# Designing a nanobody against a Treponema IS3 family transposase

The target is an IS3 family transposase from Treponema, possibly a single domain of it: MLNREFVATTFLSKLVTDISYFKVKDGWLYLSPILDLYNREIVAYACSRHVDAKLAVDTVTHRAEKYSLEGVLLHSDQGGTYTSHAYREKLTELGMIQSMSRRGNCWDNACIENFFGTIKCESGYYDTLENGLLTYKQMEELIGKYIEFFNNERIQKKLGWKSPVDFRTQVA

The starting nanobody, numbered sequentially rather than by an antibody scheme, is: EVQLVESGGGQVETGGSLRLSCQASGSISGIRSMAWFRQRPGKEREFVATIRRSGSFTTYGSSVKGRFTISRDNAKSTVYLQMNSLKPEDTAVYYCYASRNGVPSWGQGTQVTVSS

In silico complex, binder last:
């Protein structure tokens, strides 16, 4: 169901996840972030050379190590990674609510697709395609530094010109 | 408390260049975001550019991308805006912005006027 159920009014209540890929010297790096719909913050991510259930499970596990995710909605498309038994079992174990897009409906994914476009444009990724590919490790380091910037420093109009972290830590 | 002082504004002809500076002072250790905004005559204040504390990542407003460059010198607590290929529509008061622990600070602004 498209609509208001994907509007988050509190931090860590409604999350989205998807996978994108970055060209590196010896193949690809796959990035699996989890984005909070409340403030557009990347609350967890994992990188891998392989697109599989382990990547998705690792991503959610990284966040769960620091905070309870019980009752938290995690939205994805209907890709094989997110329909896997391992992924569904992990979300059940954590007490999370799994949500998946209806076929052909991509409004729910717009925020995370915007993030993928933004990181590729602003991190210098496209320059590496023309001027020399990074190694997997170098790209992993670039992604990590960019996400730190995105969360803590990059101001956004939709957040009243605050960074994601500043948006959720302000007190009225 | 953070104080922000802009300088470098002035008059320039279309196609010209100016370099703005913003020096931060006071309780600067907690600043996470620094940016430039501008307010054109009769318009709301609009985003121009922001830069990572280390200087490695930048974001620009669409109307200035490719013409303006934000940079910083952390030893001087200063952020710069290099404005090239200036157009009359770039005429505005330019404001420095900083956010310290979620609390915004604004400079007094510096006028940039681009004549045709």
């Amino acid at each position: 169901m498209l609509n208001r159920e994907f509007v988050a009014t509190t931090f860590l209540s409604k999350l989205v996840t998807d996978i994108s890929y970055f060209k590196v010297k010896d193949g690809w790096l796959y990035l699996s972030p989890i984005l909070d719909l409340y403030n557009r913050e990347i609350v967890a991510y994992a990188c891998s050379r392989h697109v599989d259930a382990k990547l998705a499970v690792d991503t959610v596990t990284h966040r769960a190590e620091k905070y309870s995710l019980e009752g938290v909605l995690l939205h994805s498309d209907q890709g094989g990674t997110y329909t896997s038994h391992a992924y569904r079992e992990k979300l059940t174990e954590l007490g999370m609510i799994q949500s998946m897009s209806r076929r052909g409906n991509c409004w729910d994914n717009a925020c995370i697709e915007n993030f993928f476009g933004t990181i590729k444009c602003e991190s210098g990724y496209y320059d590496t395609l023309e001027n020399g590919l990074l190694t997997y490790k170098q790209m992993e380091e670039l992604i990590g530094k960019y996400i730190e910037f995105f969360n803590n420093e990059r101001i956004q109009k939709k957040l009243g010109w605050k960074s994601p972290v500043d948006f959720r830590t302000q007190v009225a | 408390e953070v104080q922000l002082v802009e300088s470098g504004g002035g008059q320039v002809e279309t196609g010209g260049s100016l370099r703005l500076s913003c020096q931060a002072s006071g309780s600067i250790s907690g600043i996470r975001s620094m940016a430039w905004f501008r307010q054109r005559p009769g318009k709301e204040r609009e985003f121009v550019a922001t830069i990572r504390r280390s200087g490695s990542f930048t974001t620009y407003g669409s109307s200035v991308k490719g013409r303006f460059t934000i940079s910083r010198d952390n030893a001087k607590s200063t952020v710069y805006l290099q404005m090239n290929s200036l157009k009359p529509e770039d005429t505005a008061v330019y404001y420095c912005y900083a956010s310290r622990n979620g609390v915004p600070s604004w400079g007094q602004g510096t006028q940039v006027t681009v004549s045709s």

All structures and binding effects here, however believable, are computed rather than measured.

## 1. Positions 32 and 57

Adding R to L at position 32 and F to Y at position 57 to the binder should make binding much weaker. Originally, R32 in CDR1 forms a salt bridge with target D166, and F57 in CDR2 lies against target S123, L142, K145, Y146 and F149. Leucine cannot pair with an acid, and tyrosine may push a hydroxyl into a largely hydrophobic site. No reliable complex is predicted, and either mutation could be responsible. The starting design stays.

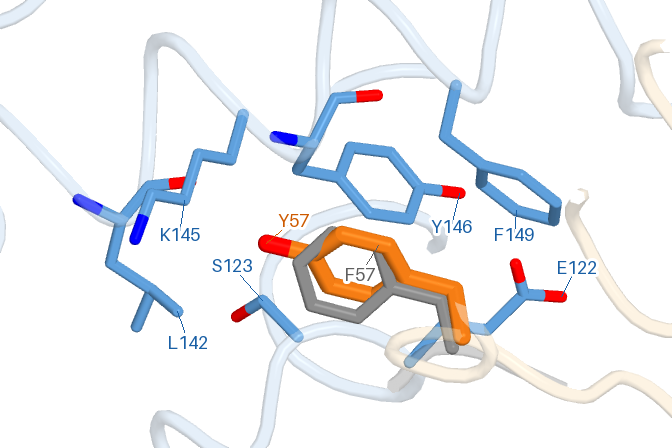
F57Y is overlaid on the earlier pose near target L142, Y146 and F149, with the old side chain gray, the new orange and target residues blue. Each close-up shows one of several predicted models, with close polar atoms joined by dashes; the text goes by what most predictions agree on, which may be fewer bonds.

## 2. Position 57

The candidate with F to W at position 57 behaves in the prediction as a severely compromised binder. Phenylalanine's contacts with target L142, Y146 and F149 give way to an uncertain placement of the whole nanobody. This lone mutation suggests that the site has little room for a larger ring, so F57 remains.

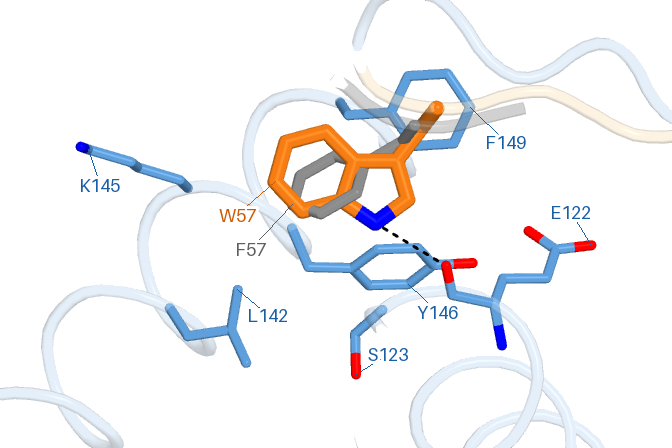
F57W is shown with target S123, L142, K145, Y146 and F149.

## 3. Positions 58 and 59

If the binder undergoes T to A at position 58 and T to Y at position 59, its complex is predicted to form more readily. In CDR2, T59 hydrogen-bonds to target E122 and R154, whereas Y59 packs against both without those bonds. A broad ring may cover their long side chains better. Position 58 only grazes E122 either way, but its share cannot be separated. This candidate becomes the best design so far.

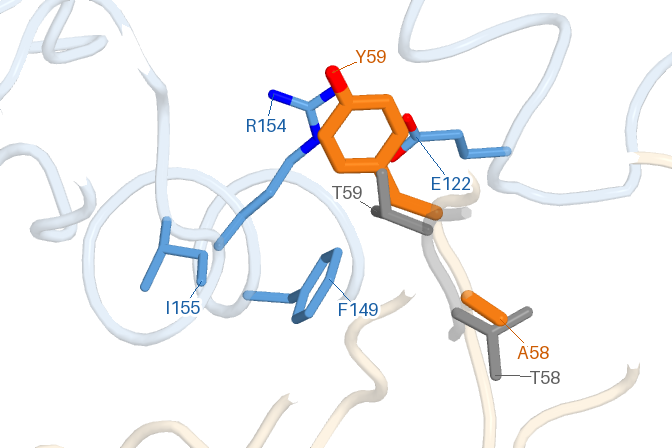
T59Y and T58A are shown with target E122, F149, R154 and I155.

## 4. Positions 59 and 102

Should Y to Q at position 59 and G to Y at position 102 be adopted, the target is expected to be held far more weakly. Glutamine removes the ring lying on target E122 and R154. Tyrosine adds bulk in CDR3, where the backbone of G102 hydrogen-bonds to target K162. Without a trustworthy pose, the two effects cannot be told apart, and both mutations are dropped.

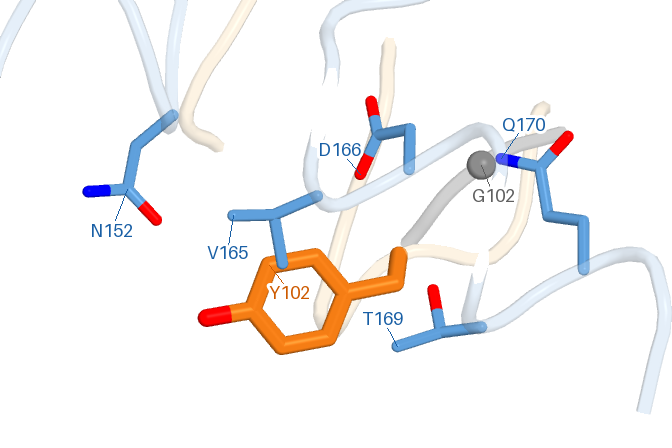
G102Y is shown with target V165, D166, T169 and Q170.

## 5. Positions 28, 34 and 99

Owing to I to T at position 28, M to R at position 34 and S to L at position 99, the modelled complex strengthens. In CDR3, S99 hydrogen-bonds to target D166, while L99 packs against K162 and D166, plausibly covering their nonpolar carbons. CDR1 positions 28 and 34 make no steady target contact before or after, but binder R32 gains a hydrogen bond to the backbone of target N152, so indirect effects are possible. All three mutations are carried forward.

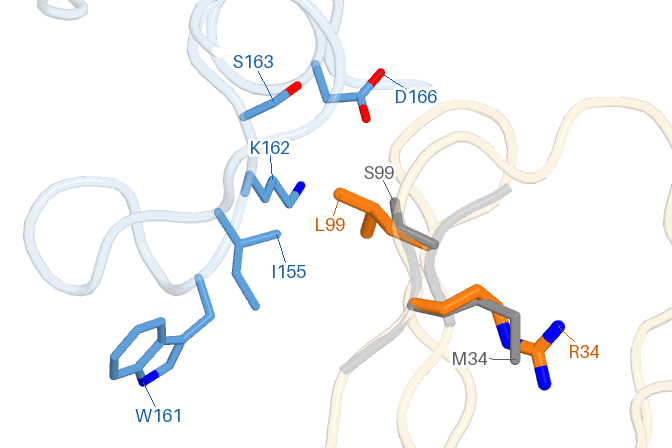
S99L and M34R are shown with target W161, K162 and D166.

## 6. Positions 32, 35 and 52

My read on R to G at position 32, A to V at position 35 and R to Y at position 52 is a probable large loss in predicted affinity. Glycine gives up R32's bonds to target D166 and N152. Valine enlarges a CDR1 residue that just brushes target I155, and tyrosine puts a rigid ring where R52 in CDR2 rests on target F149. The salt bridge is a natural suspect, but no dependable pose emerges to settle it. None is kept.

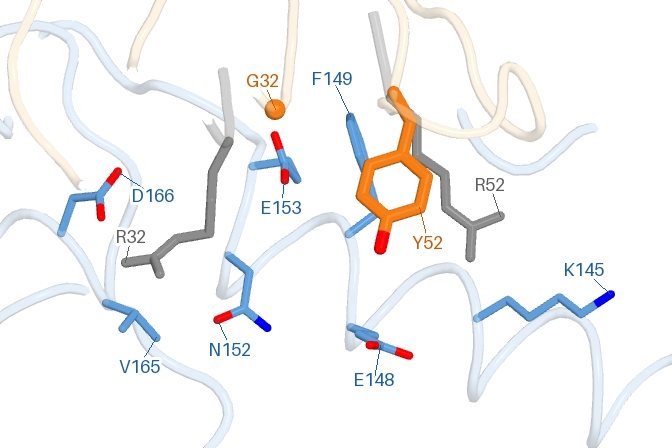
R52Y and R32G are shown with target F149, N152, E153 and D166.

## 7. Positions 32 and 59

Adding R to Y at position 32 and Y to R at position 59 should, by prediction, make binding much weaker. The first removes the charge paired with target D166, and the second brings a positive charge beside target R154. The binder again has no convincing placement. Every replacement of R32 has ended this way, though always alongside other mutations. The best design so far stands.

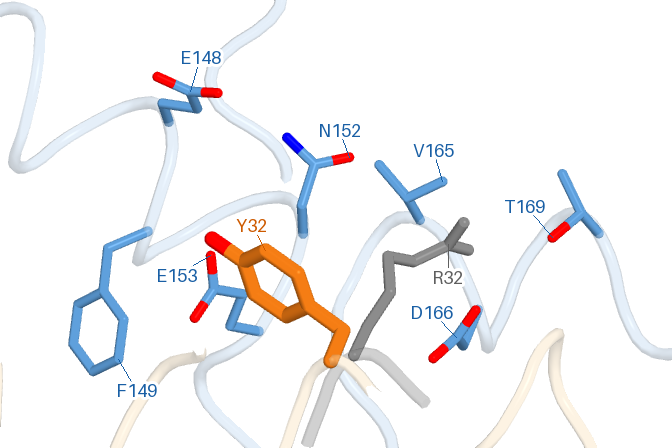
R32Y is overlaid on the earlier pose near target N152, E153 and D166.

## 8. Position 52

The candidate with R to S at position 52 behaves as an improved binder in the model. R52 forms a salt bridge with target E148 in the starting design, but by now it only packs on F149, as serine also does. The smaller residue may keep that contact without the cost of confining a long, charged side chain. The mutation is adopted.

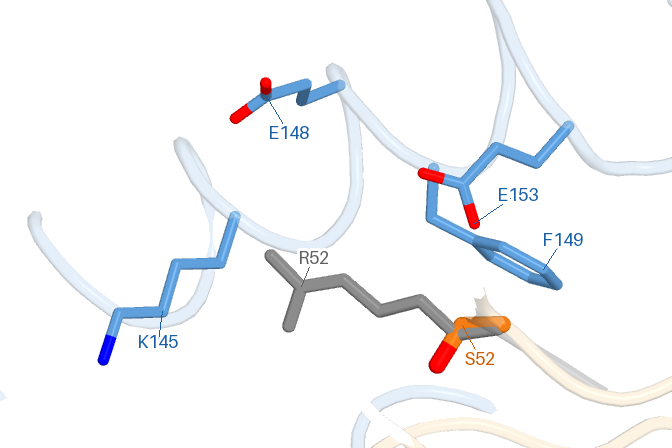
R52S is shown with target K145, E148, F149 and E153.

## 9. Positions 52, 99 and 102

If the binder undergoes S to N at position 52, L to K at position 99 and G to D at position 102, its complex is expected to form far less readily. Asparagine adds bulk beside target F149. Lysine replaces a leucine lying on target K162, and aspartate lands near target D166, so like charges may repel in both places. No credible pose is available to test these ideas, and the candidate is set aside.

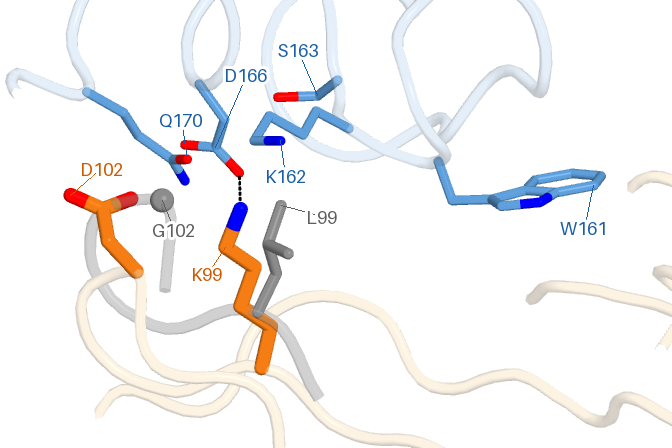
L99K and G102D are shown with target K162, D166 and Q170.

## 10. Positions 52 and 101

Should S to I at position 52 and N to R at position 101 be adopted, the target is predicted to be held much more weakly. I52 reaches target E153 as well as F149, while position 101 in CDR3 scarcely meets D166 in either form. Meanwhile, binder R32 loses its hydrogen bond to target N152, and binder R53 stops packing on E153. Branched isoleucine may disturb its neighbours, although R101 cannot be cleared. Neither mutation is retained.

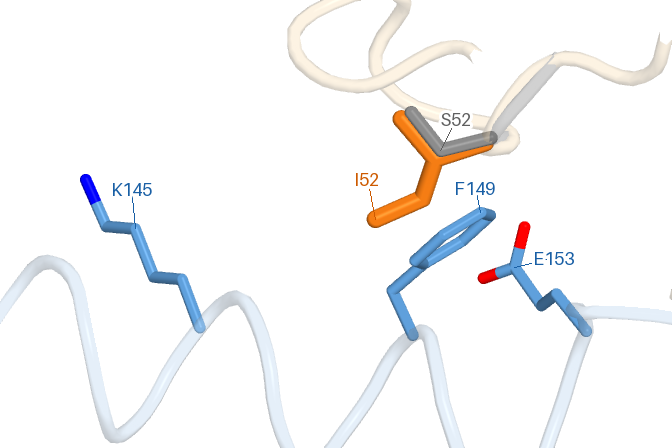
S52I is shown with target K145, F149 and E153.

## 11. Position 102

With G to R at position 102, the modelled complex stays about as strong as before. Glycine's backbone bond to target K162 disappears. Arginine instead hydrogen-bonds to the backbones of D166 and T169 and packs against these, Q170 and V171. The new contacts may only offset the lost bond and the cost of ordering a flexible side chain. G102 stays.

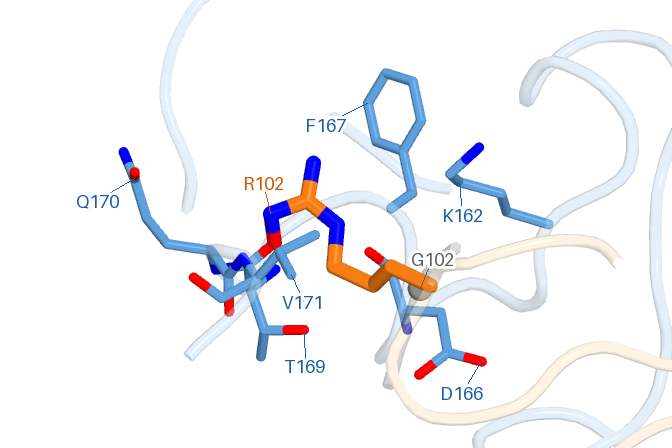
G102R is shown with target D166, T169, Q170 and V171.

## 12. Positions 59, 99 and 102

My read on Y to R at position 59, L to Y at position 99 and G to S at position 102 is probably no real difference in predicted affinity. R59 still packs on target E122 and R154, and a new hydrogen bond to the I155 backbone may balance the like charge of R154. Y99 keeps leucine's partners, S102 trades target K162 for V171, and binder R32 loses its bond to N152. Nothing is carried forward, but the tolerance of R59 here points toward position 32 as the trouble in candidate 7.

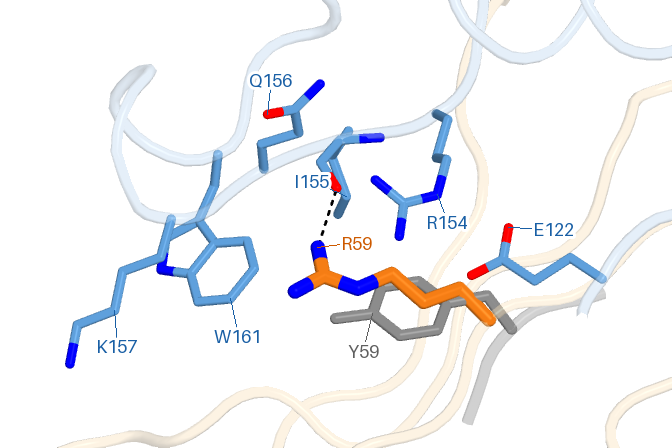
Y59R is shown with target E122, R154 and I155.

## 13. Positions 33 and 58

Adding S to N at position 33 and A to H at position 58 is expected to make binding weaker. N33 in CDR1 preserves serine's hydrogen bond to the target E153 backbone and adds packing on I155, while H58 loses alanine's faint contact with E122. These small changes do not explain the loss. S33 and A58 remain.

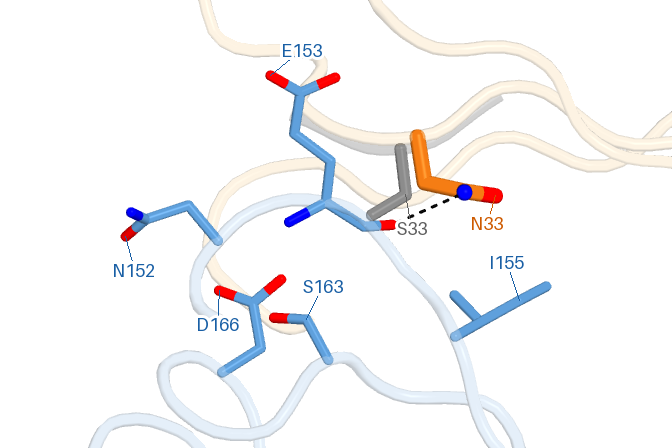
S33N is shown with target N152, E153 and I155.

## 14. Positions 97, 99 and 102

The candidate with Y to F at position 97, L to Y at position 99 and G to Q at position 102 is predicted to bind about as well as the best design so far. In CDR3, F97 lacks the hydroxyl for Y97's bond to the target W161 backbone and only skims I155. Y99 again lies on K162 and D166, and binder R32 again loses its bond to N152. Q102 exchanges K162 for backbone bonds to target T169 and V171, perhaps compensating. The mutations are not kept.

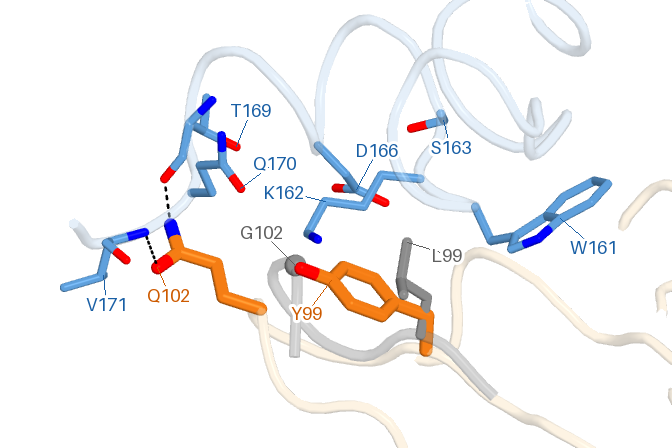
L99Y and G102Q are shown with target K162, D166, T169 and V171.

## 15. Positions 51 and 53

If the binder undergoes I to V at position 51 and R to Y at position 53, its complex is predicted to form about as readily. Both lie in CDR2, where position 51 remains marginal to the interface. Y53 loses arginine's packing on target E153 but keeps the hydrogen bond made through the binder's backbone, which may explain the tolerance. The best design so far is unchanged.

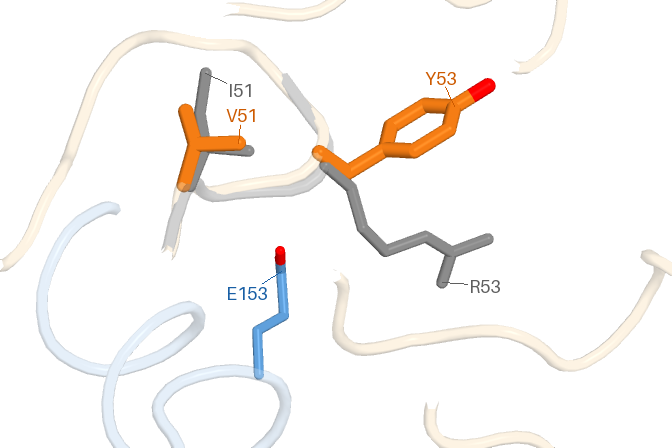
R53Y and I51V are shown with target E153.

## What this target wants from a binder

The best design overall is candidate 8, which combines I28T, M34R, R52S, T58A, T59Y and S99L. It has a confidently modelled interface and is predicted to bind far better than the starting design.

Its sequence is: EVQLVESGGGQVETGGSLRLSCQASGSTSGIRSRAWFRQRPGKEREFVATISRSGSFAYYGSSVKGRFTISRDNAKSTVYLQMNSLKPEDTAVYYCYALRNGVPSWGQGTQVTVSS

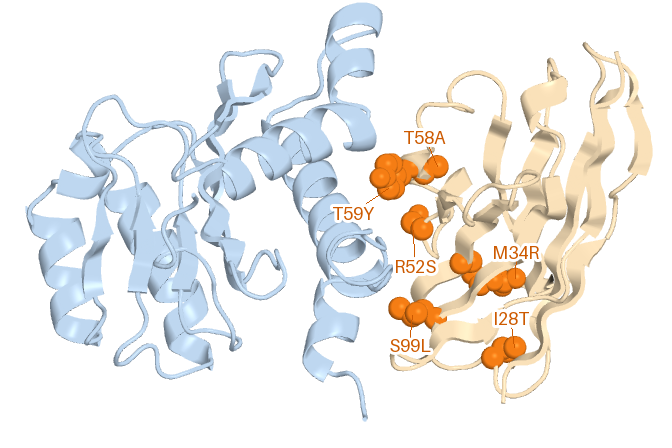
The final complex has the target in pale blue, the binder in pale orange and the mutated side chains as orange spheres.

The predictions favor phenylalanine at binder position 57, against target L142, Y146 and F149, and arginine at 32, paired with target D166. They favor a small serine at 52 beside F149, and side chains that offer packing surface at 59 and 99, such as tyrosine on E122 and R154 and leucine on K162 and D166. Binder framework residues F37 and F47, never varied, cover target I155 and W161 together with Y97, while S33 and the backbone of position 53 hydrogen-bond to E153.

The clearest mutation to avoid is tryptophan at 57. On the less direct evidence of combined mutations, the predictions also disfavor replacing R32, enlarging S52, or placing like charges near target K162 and D166. Position 102 accepts several polar side chains, but their extra contacts bring no predicted gain.